Designing a minibinder against an archaeal VapC endonuclease

The binder covers a mostly helical surface of the archaeal tRNA(fMet)-specific endonuclease VapC. Two helical stretches, joined by a short loop, present hydrophobic side chains among a mixture of acidic and basic ones.

Target sequence: MIRMVEVLVDTSFIIAMANIPIKGMDRLEVKLGRVEFLIPDVVVKELERIAIDAGVKRAREARAALQLIYDARFRSKARMIDITKVSDTEGKSAKEGKVGSKVDDLIVGYAESAGCYVATLDREMIRRLRGRCAGIITLQDDTLTIA

Starting binder, 69 residues: NEEEKEKIKKEMIEELKELMKKLAGNPDLRFAIKLMAKMVMEEKDPEKAKKRFKRFIKRIEKEEEEEEQ

Backbone model:
Amino acid sequence: MIRMVEVLVDTSFIIAMANIPIKGMDRLEVKLGRVEFLIPDVVVKELERIAIDAGVKRAREARAALQLIYDARFRSKARMIDITKVSDTEGKSAKEGKVGSKVDDLIVGYAESAGCYVATLDREMIRRLRGRCAGIITLQDDTLTIA
Amino acid sequence: NEEEKEKIKKEMIEELKELMKKLAGNPDLRFAIKLMAKMVMEEKDPEKAKKRFKRFIKRIEKEEEEEEQ
Repeated sequence: MIRMVEVLVDTSFIIAMANIPIKGMDRLEVKLGRVEFLIPDVVVKELERIAIDAGVKRAREARAALQLIYDARFRSKARMIDITKVSDTEGKSAKEGKVGSKVDDLIVGYAESAGCYVATLDREMIRRLRGRCAGIITLQDDTLTIA
Repeated sequence: NEEEKEKIKKEMIEELKELMKKLAGNPDLRFAIKLMAKMVMEEKDPEKAKKRFKRFIKRIEKEEEEEEQ
């Protein structure tokens, strides 16, 4: 019986998936079980904002991520979710200096409440998530690793 | 007023339609234009939409020039 493992993705990870030939999914699934990606609606909205407002390179990367999200082959292993329903209102907002984004706060809150994995390239997100979710998936060069 | 807001929005959409014609051979930039059209239709503040629109047009022109290389 293959266990399903839900992996919540952040903006950094989905951009990488769309712009880098990712390796190591088979080995990851042997270790964790069959992966289903959870794509937060707020991440999609963030990608749309980047595609409109950012400089040329970043906007191209965001468009590639959006096109990946809508690709039928990727969608067979992924689903969209709404993470705003989880009440992570503890106020871990970056009151001082505003370091994280609202999307980051929502991701941390959902992962902590649901106990799912999180896929992120962001070192600050990795620090925030340590010990608060099922585990953290990241990239070392082009290869999926567990942080 | 609402009539002025709709006029501003309609003008931006018409400009995007013209840009779409110029980029018939560029599906990536045509996708970008569709995203911008969605923003124009969804943004309630026409001055904010117009500011984002102007920056977008400038960027698209820069992207098109780089692809001609």

All structures and outcomes here are computed, with no measured affinity behind them. Target residues are always identified as such; all others belong to the binder.

The binder starts out using its second and third helices. From helix 2, F31 lies against target R63, L66 and Q67, M39 meets target I52, and D28 pairs with target R63. From helix 3, R52 pairs with target D53, R59 hydrogen-bonds to the backbone around the target loop, and E63 and E66 engage target R60. Each variant is made from, and compared with, the best design so far, called the working design.

1. With L35V/E67D, predicted binding is improved. In helix 2, L35 rests on target L66, whereas the shorter, branched valine meets target E48 and I52. In helix 3, E67 only grazes target R60, but aspartate forms a salt bridge with it. K38 and M39 also gain packing against target E48, and M39 against target R49, while R59 gives up some contacts. Helix 2 may be seated more snugly, though either replacement could account for the gain. This variant becomes the working design.

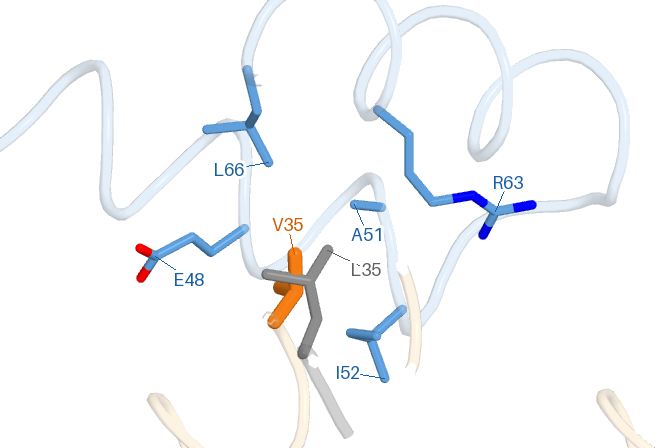
L35V among target E48, A51, I52, R63 and L66, with the old side chain in gray, the new one in orange and target residues in blue. Here and below, any dashes link polar atoms that lie close in one sampled model; the text goes by what most predictions agree on, which may be fewer bonds.

2. I33V/I60T makes the modelled interaction stronger. Neither position, in helices 2 and 3 respectively, touches the target consistently before or after, so the contacts offer no explanation. An indirect effect on how the binder's helices sit together is possible. Both replacements join the working design.

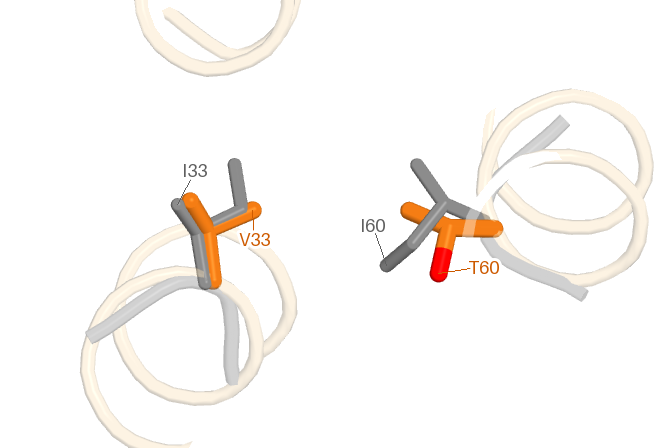
I33V and I60T, with no target residue close enough to be drawn.

3. F31Y/E42Y lowers predicted affinity sharply. Tyrosine at 31 keeps phenylalanine's contacts with target R63 and L66 but loses target Q67. Further along helix 2, E42 has a salt bridge to target K45, despite lying near the acidic target E48; Y42 makes no lasting contact. R52 and F56 also come off target I52. The added hydroxyl at 31 and the missing charge at 42 are both plausible causes, and neither is kept.

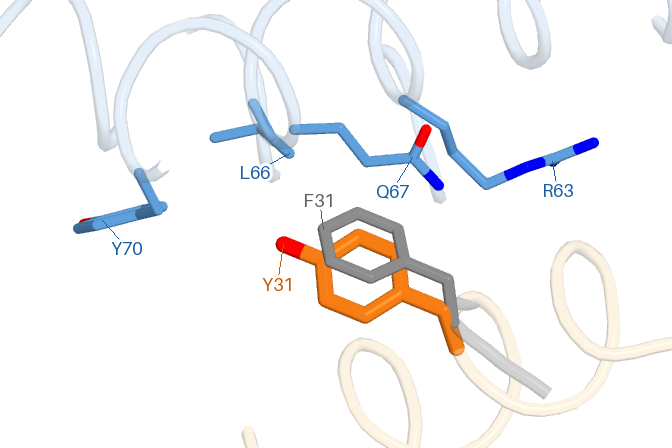
F31Y beside target R63, L66, Q67 and Y70.

4. For D28E/D67Q, predicted binding is reduced. D28 bridges target R60 and R63, while the longer glutamate engages only target R60. Neutral Q67 cannot retain the salt bridge of D67 and merely brushes target R60. Both replacements thin out the charge pairing with these arginines, which probably explains the decline. The aspartates stay.

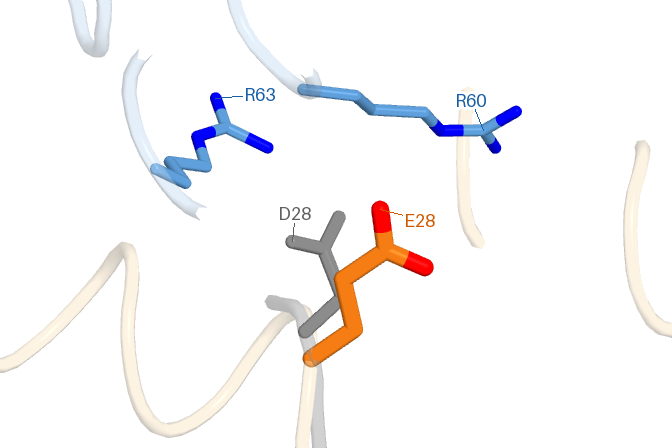
D28E with target R60 and R63.

5. R59K/E66D leaves predicted affinity about the same. In the working design, R59 hydrogen-bonds to the backbone of target D53 and A54; lysine does so at target I52 and A54. Either flexible, basic side chain seems able to serve the carbonyls at this helix end. E66 no longer has a stable target contact by this stage, and D66 finds none. The working design stands.

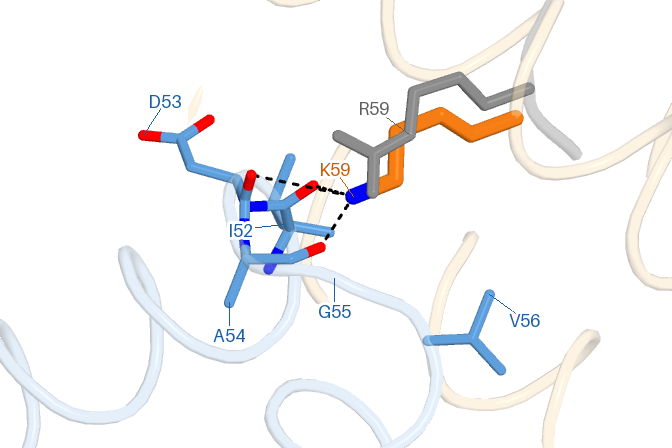
R59K next to target I52, D53, A54, G55 and V56.

6. With F31L/F56L, the modelled interaction gets much weaker. The variant has no reliable placement on the target, so its contacts cannot be read. It removes the ring that spans target R63, L66 and Q67, along with the helix 3 ring that covers target I52. Leucine is hydrophobic too, but may lack the breadth needed at one or both sites. The phenylalanines remain.

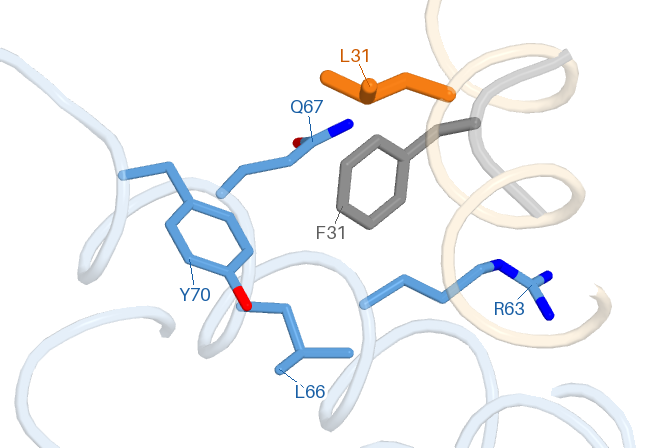
F31L near target R63, L66, Q67 and Y70, with the variant laid onto the working design's pose.

7. Predicted affinity decreases with M12L/K34Q. Neither position 12 in helix 1 nor position 34 in helix 2 holds a target contact in either design. The interface contacts do not account for this result, and the pair is dropped.

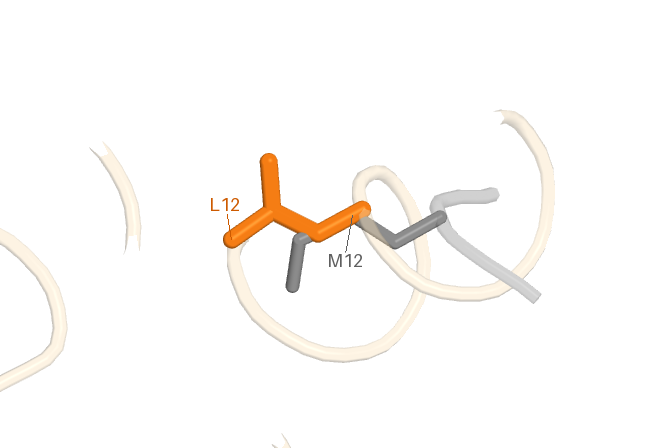
M12L, with no target residue near enough to show.

8. P46A/R59K leaves predicted binding essentially unchanged. Position 46 in helix 3 stays clear of the target as proline or alanine. K59 again bonds to the backbone of target I52 and A54 in place of target D53 and A54, apparently an even trade. Neither replacement is adopted.

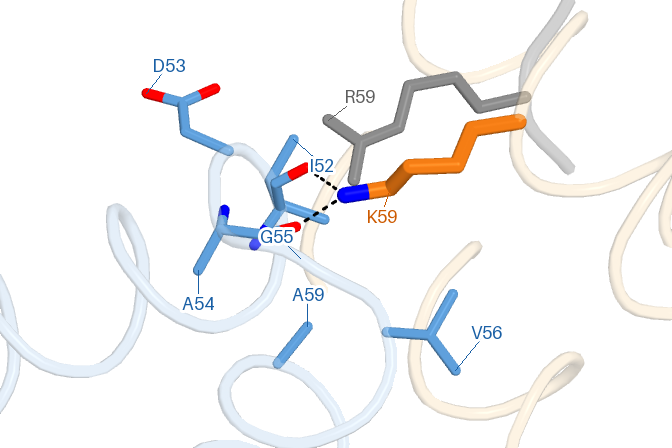
R59K alongside target I52 through V56 and A59.

9. With K5N/R59K, the modelled interaction holds roughly steady. Position 5 in helix 1 has no persistent target contact either way, and K59 makes the same backbone bonds as before. Similar results with different partners suggest that lysine is tolerated at 59 without adding anything. The working design keeps K5 and R59.

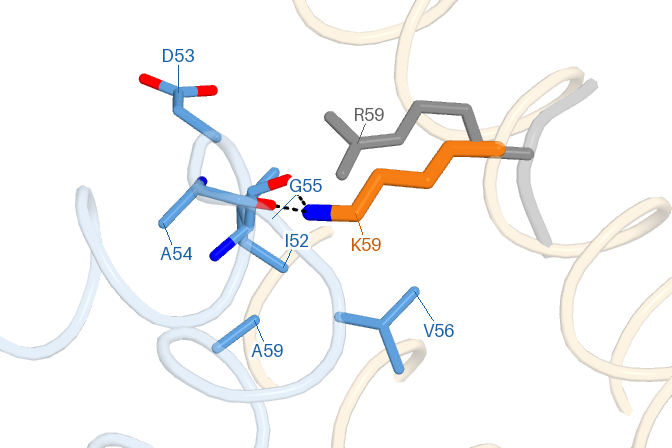
R59K and the target segment from I52 to V56, together with target A59.

10. F31R/R59Y causes a large fall in predicted affinity. No dependable binding geometry emerges. Arginine at 31 would put a positive charge where phenylalanine lies against target R63 and L66, and tyrosine at 59 would put a stiff, neutral ring where arginine bonds to the target loop. Either could be damaging, and both are discarded.

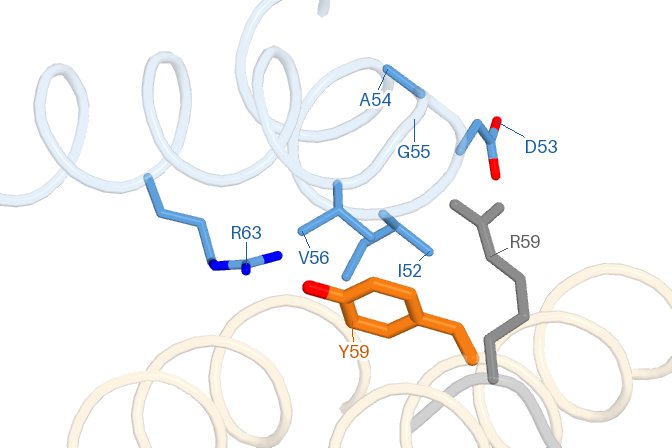
R59Y near target I52 through V56 and R63, with the variant superimposed on the working design's pose.

11. For F31Y/R59W, predicted binding is greatly reduced. Again the position of the binder is too uncertain to assign contacts. Tryptophan is poorly suited to reproducing the bonds from R59 to the backbone of target D53 and A54. However, Y31 also appears in the much weaker prediction for variant 3, so the blame cannot be placed on position 59 alone. Neither is retained.

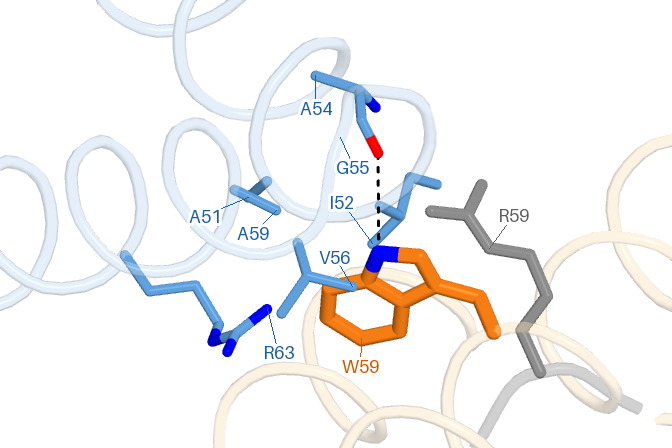
R59W with target A51, I52, A54, G55, V56, A59 and R63.

12. D28Y/F31N makes the modelled interaction far weaker. The complex does not settle into a trustworthy arrangement. Tyrosine removes the charge that pairs with target R60 and R63, and the small, polar asparagine removes the ring next to target L66. Losing these neighbouring holds together plausibly frees this end of helix 2. D28 and F31 stay.

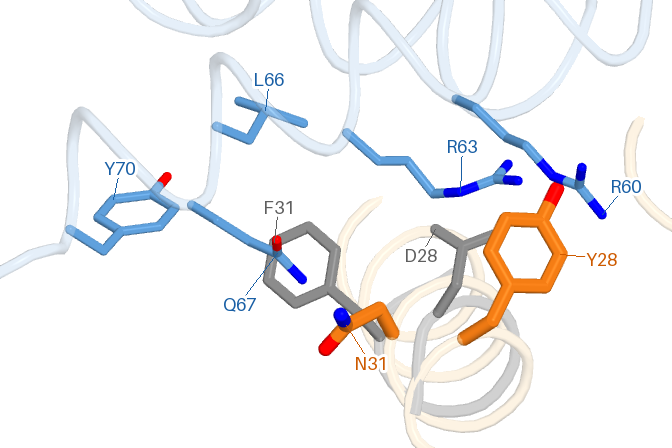
D28Y and F31N by target R60, R63, L66, Q67 and Y70, with the variant overlaid on the working design's pose.

13. Predicted affinity decreases steeply with R52K/E63M. R52 lies against target I52 and D53 and forms a salt bridge with the latter, whereas lysine scarcely reaches target D53. M63 preserves the contact of E63 with target V56 but loses both packing and charge pairing with target R60. Helix 3 thus loses electrostatic support at separate points, and a positive charge alone seems insufficient to preserve the contacts at 52. The variant is set aside.

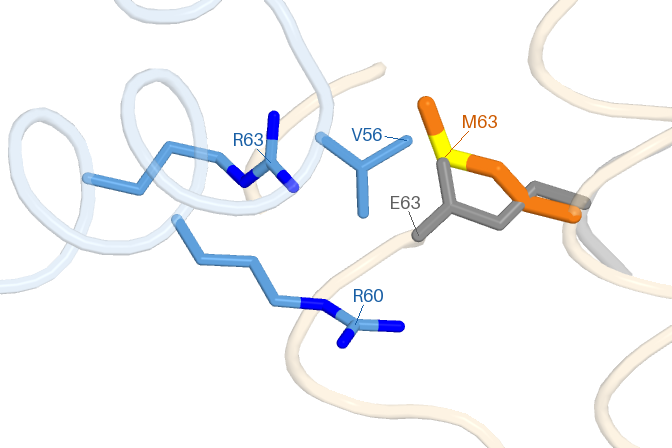
E63M facing target V56, R60 and R63.

14. With V35A/K38R, the modelled interaction weakens greatly. Alanine still touches target E48 but, unlike valine, falls short of target I52. R38 keeps the salt bridge to target E48 and avoids lysine's proximity to target K45, yet loses its packing on target E48. Elsewhere F31 leaves target R63 and E42 loses target K45. Despite some new contacts, helix 2 appears to sit less well, and neither replacement is taken forward.

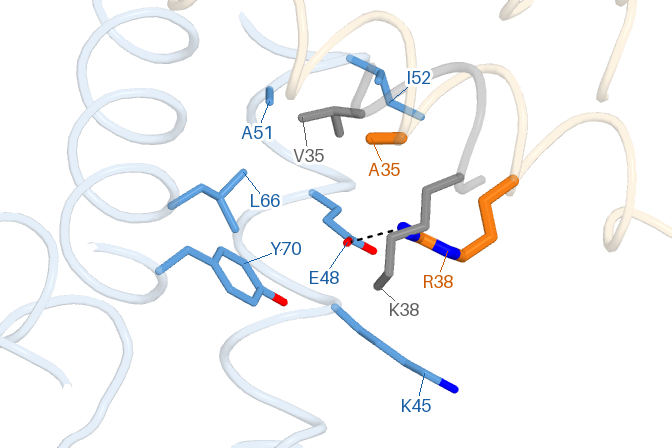
V35A and K38R among target K45, E48, A51, I52, L66 and Y70.

15. R55K/E63K reduces predicted binding. R55 in helix 3 forms a salt bridge with target D53 that lysine fails to maintain, echoing position 52. Reversing the charge at 63 removes the contacts with target V56 and R60 and sets a positive group near target R63. D67 loses its bridge to target R60 as well. Lost attraction and added repulsion probably both contribute, and R55 and E63 remain.

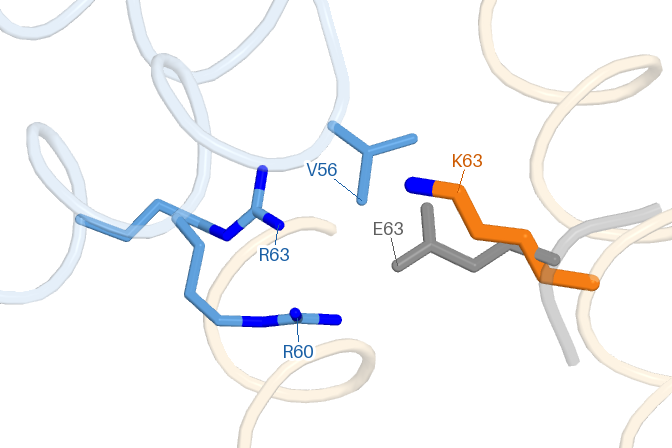
E63K near target V56, R60 and R63.

16. R59W/D67E brings a large decrease in predicted affinity. Tryptophan lies against target R63 instead of bonding to the backbone of target D53 and A54, and E67 loses aspartate's bridge to target R60. A32 also parts from target R63, and R52 loses its packing on target I52 and its bridge to target D53. The bulky ring may be displacing the binder, though its effect is not isolated. The pair is rejected.

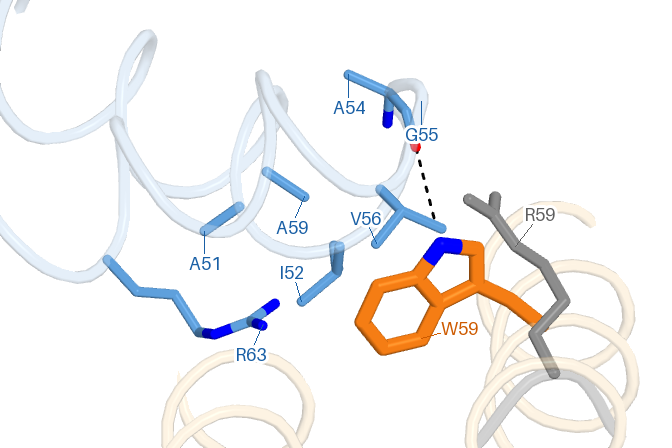
R59W amid target A51, I52, A54, G55, V56, A59 and R63.

17. For M39A/F56V, the modelled interaction gets much weaker. M39 spreads across target E48, R49 and I52, while alanine reaches only target E48. V56 still touches target I52, but with a smaller side chain than phenylalanine. V35 loses target I52, and D28 and F31 lose target R63; new contacts from M36 and R55 appear not to compensate. Too little bulk around target I52 is a likely cause, and the larger residues stay.

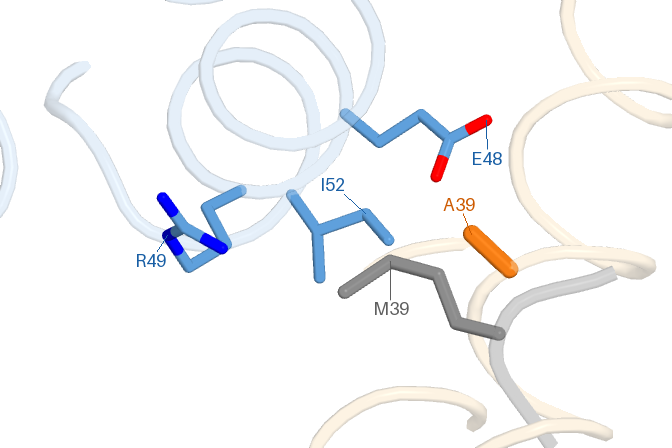
M39A opposite target E48, R49 and I52.

18. Predicted binding is reduced with M39Y/R59K. Tyrosine keeps target I52 but loses methionine's contacts with target E48 and R49, while R52 slips off target I52 and comes near the similarly charged target R49. K59 makes its usual backbone bonds. Since it seems harmless in variants 5, 8 and 9, suspicion falls on Y39, whose rigid ring may follow this surface less well than methionine. Neither is carried forward.

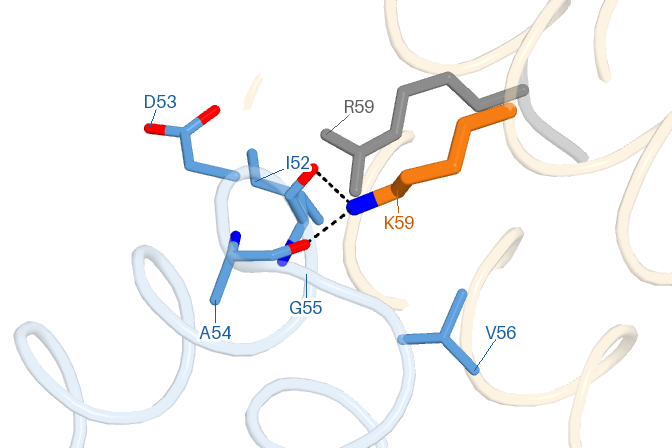
R59K beside target I52, D53, A54, G55 and V56.

19. With D28Q/E42R, predicted affinity decreases. Q28 rests on target R63 but cannot form aspartate's salt bridges to target R60 and R63. R42 switches partners, pairing with target E48 and packing against target K45 instead of bridging to it. That exchange looks chemically reasonable, so the lost charge at 28 may be the greater cost, although the two are not separated. The working design is unchanged.

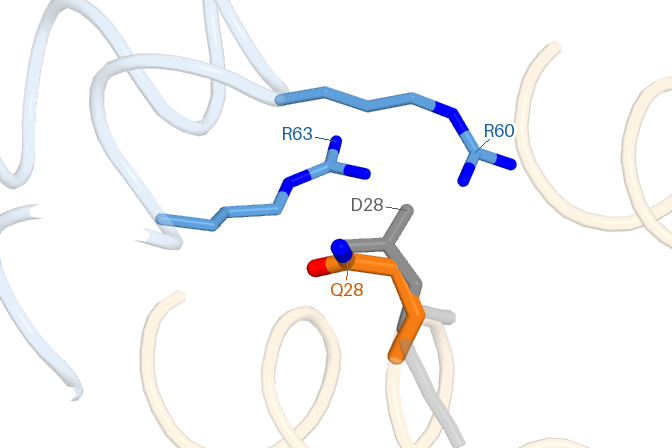
D28Q with target R60 and R63.

The best design overall is variant 2, which carries I33V/L35V/I60T/E67D. Its predicted binding is greatly improved over the start, and its interface is modelled with confidence.

Final binder sequence: NEEEKEKIKKEMIEELKELMKKLAGNPDLRFAVKVMAKMVMEEKDPEKAKKRFKRFIKRTEKEEEEDEQ

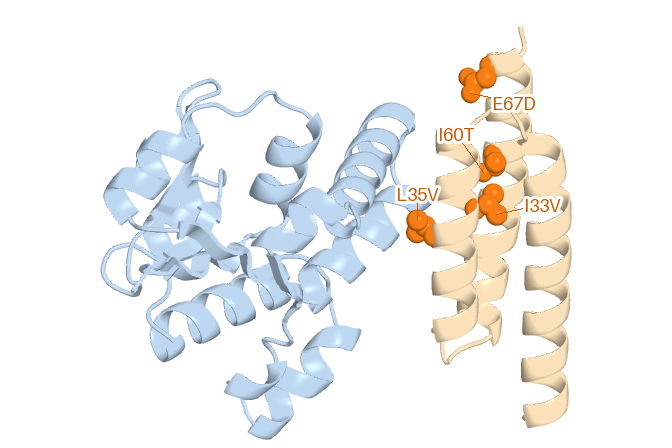
The whole final complex, with the target in pale blue, the binder in pale orange and side chains that differ from the start as orange spheres.

For this target, the predictions favor a closely fitted hydrophobic centre edged with complementary charges, though paired replacements make each individual preference an inference. Target I52 is best covered by V35, M36, M39 and F56, with a small branched side chain at 35 and a long, flexible one at 39. Phenylalanine suits position 31, against target R63, L66 and Q67; every variant that changes it has much weaker predicted binding.

Around that centre, the predictions favor aspartate at 28 and 67 and glutamate at 63 for the patch formed by target R60 and R63, and arginine at 52 and 55 for target D53. K38 and E42 complement target E48 and K45. Position 59 calls for a flexible, basic hydrogen-bond donor to the target loop, either arginine or lysine. The changes to avoid are aromatic rings at 59, smaller side chains around target I52, lysine in place of the arginines at 52 and 55, and neutralizing or reversing the acids that face the target's arginines.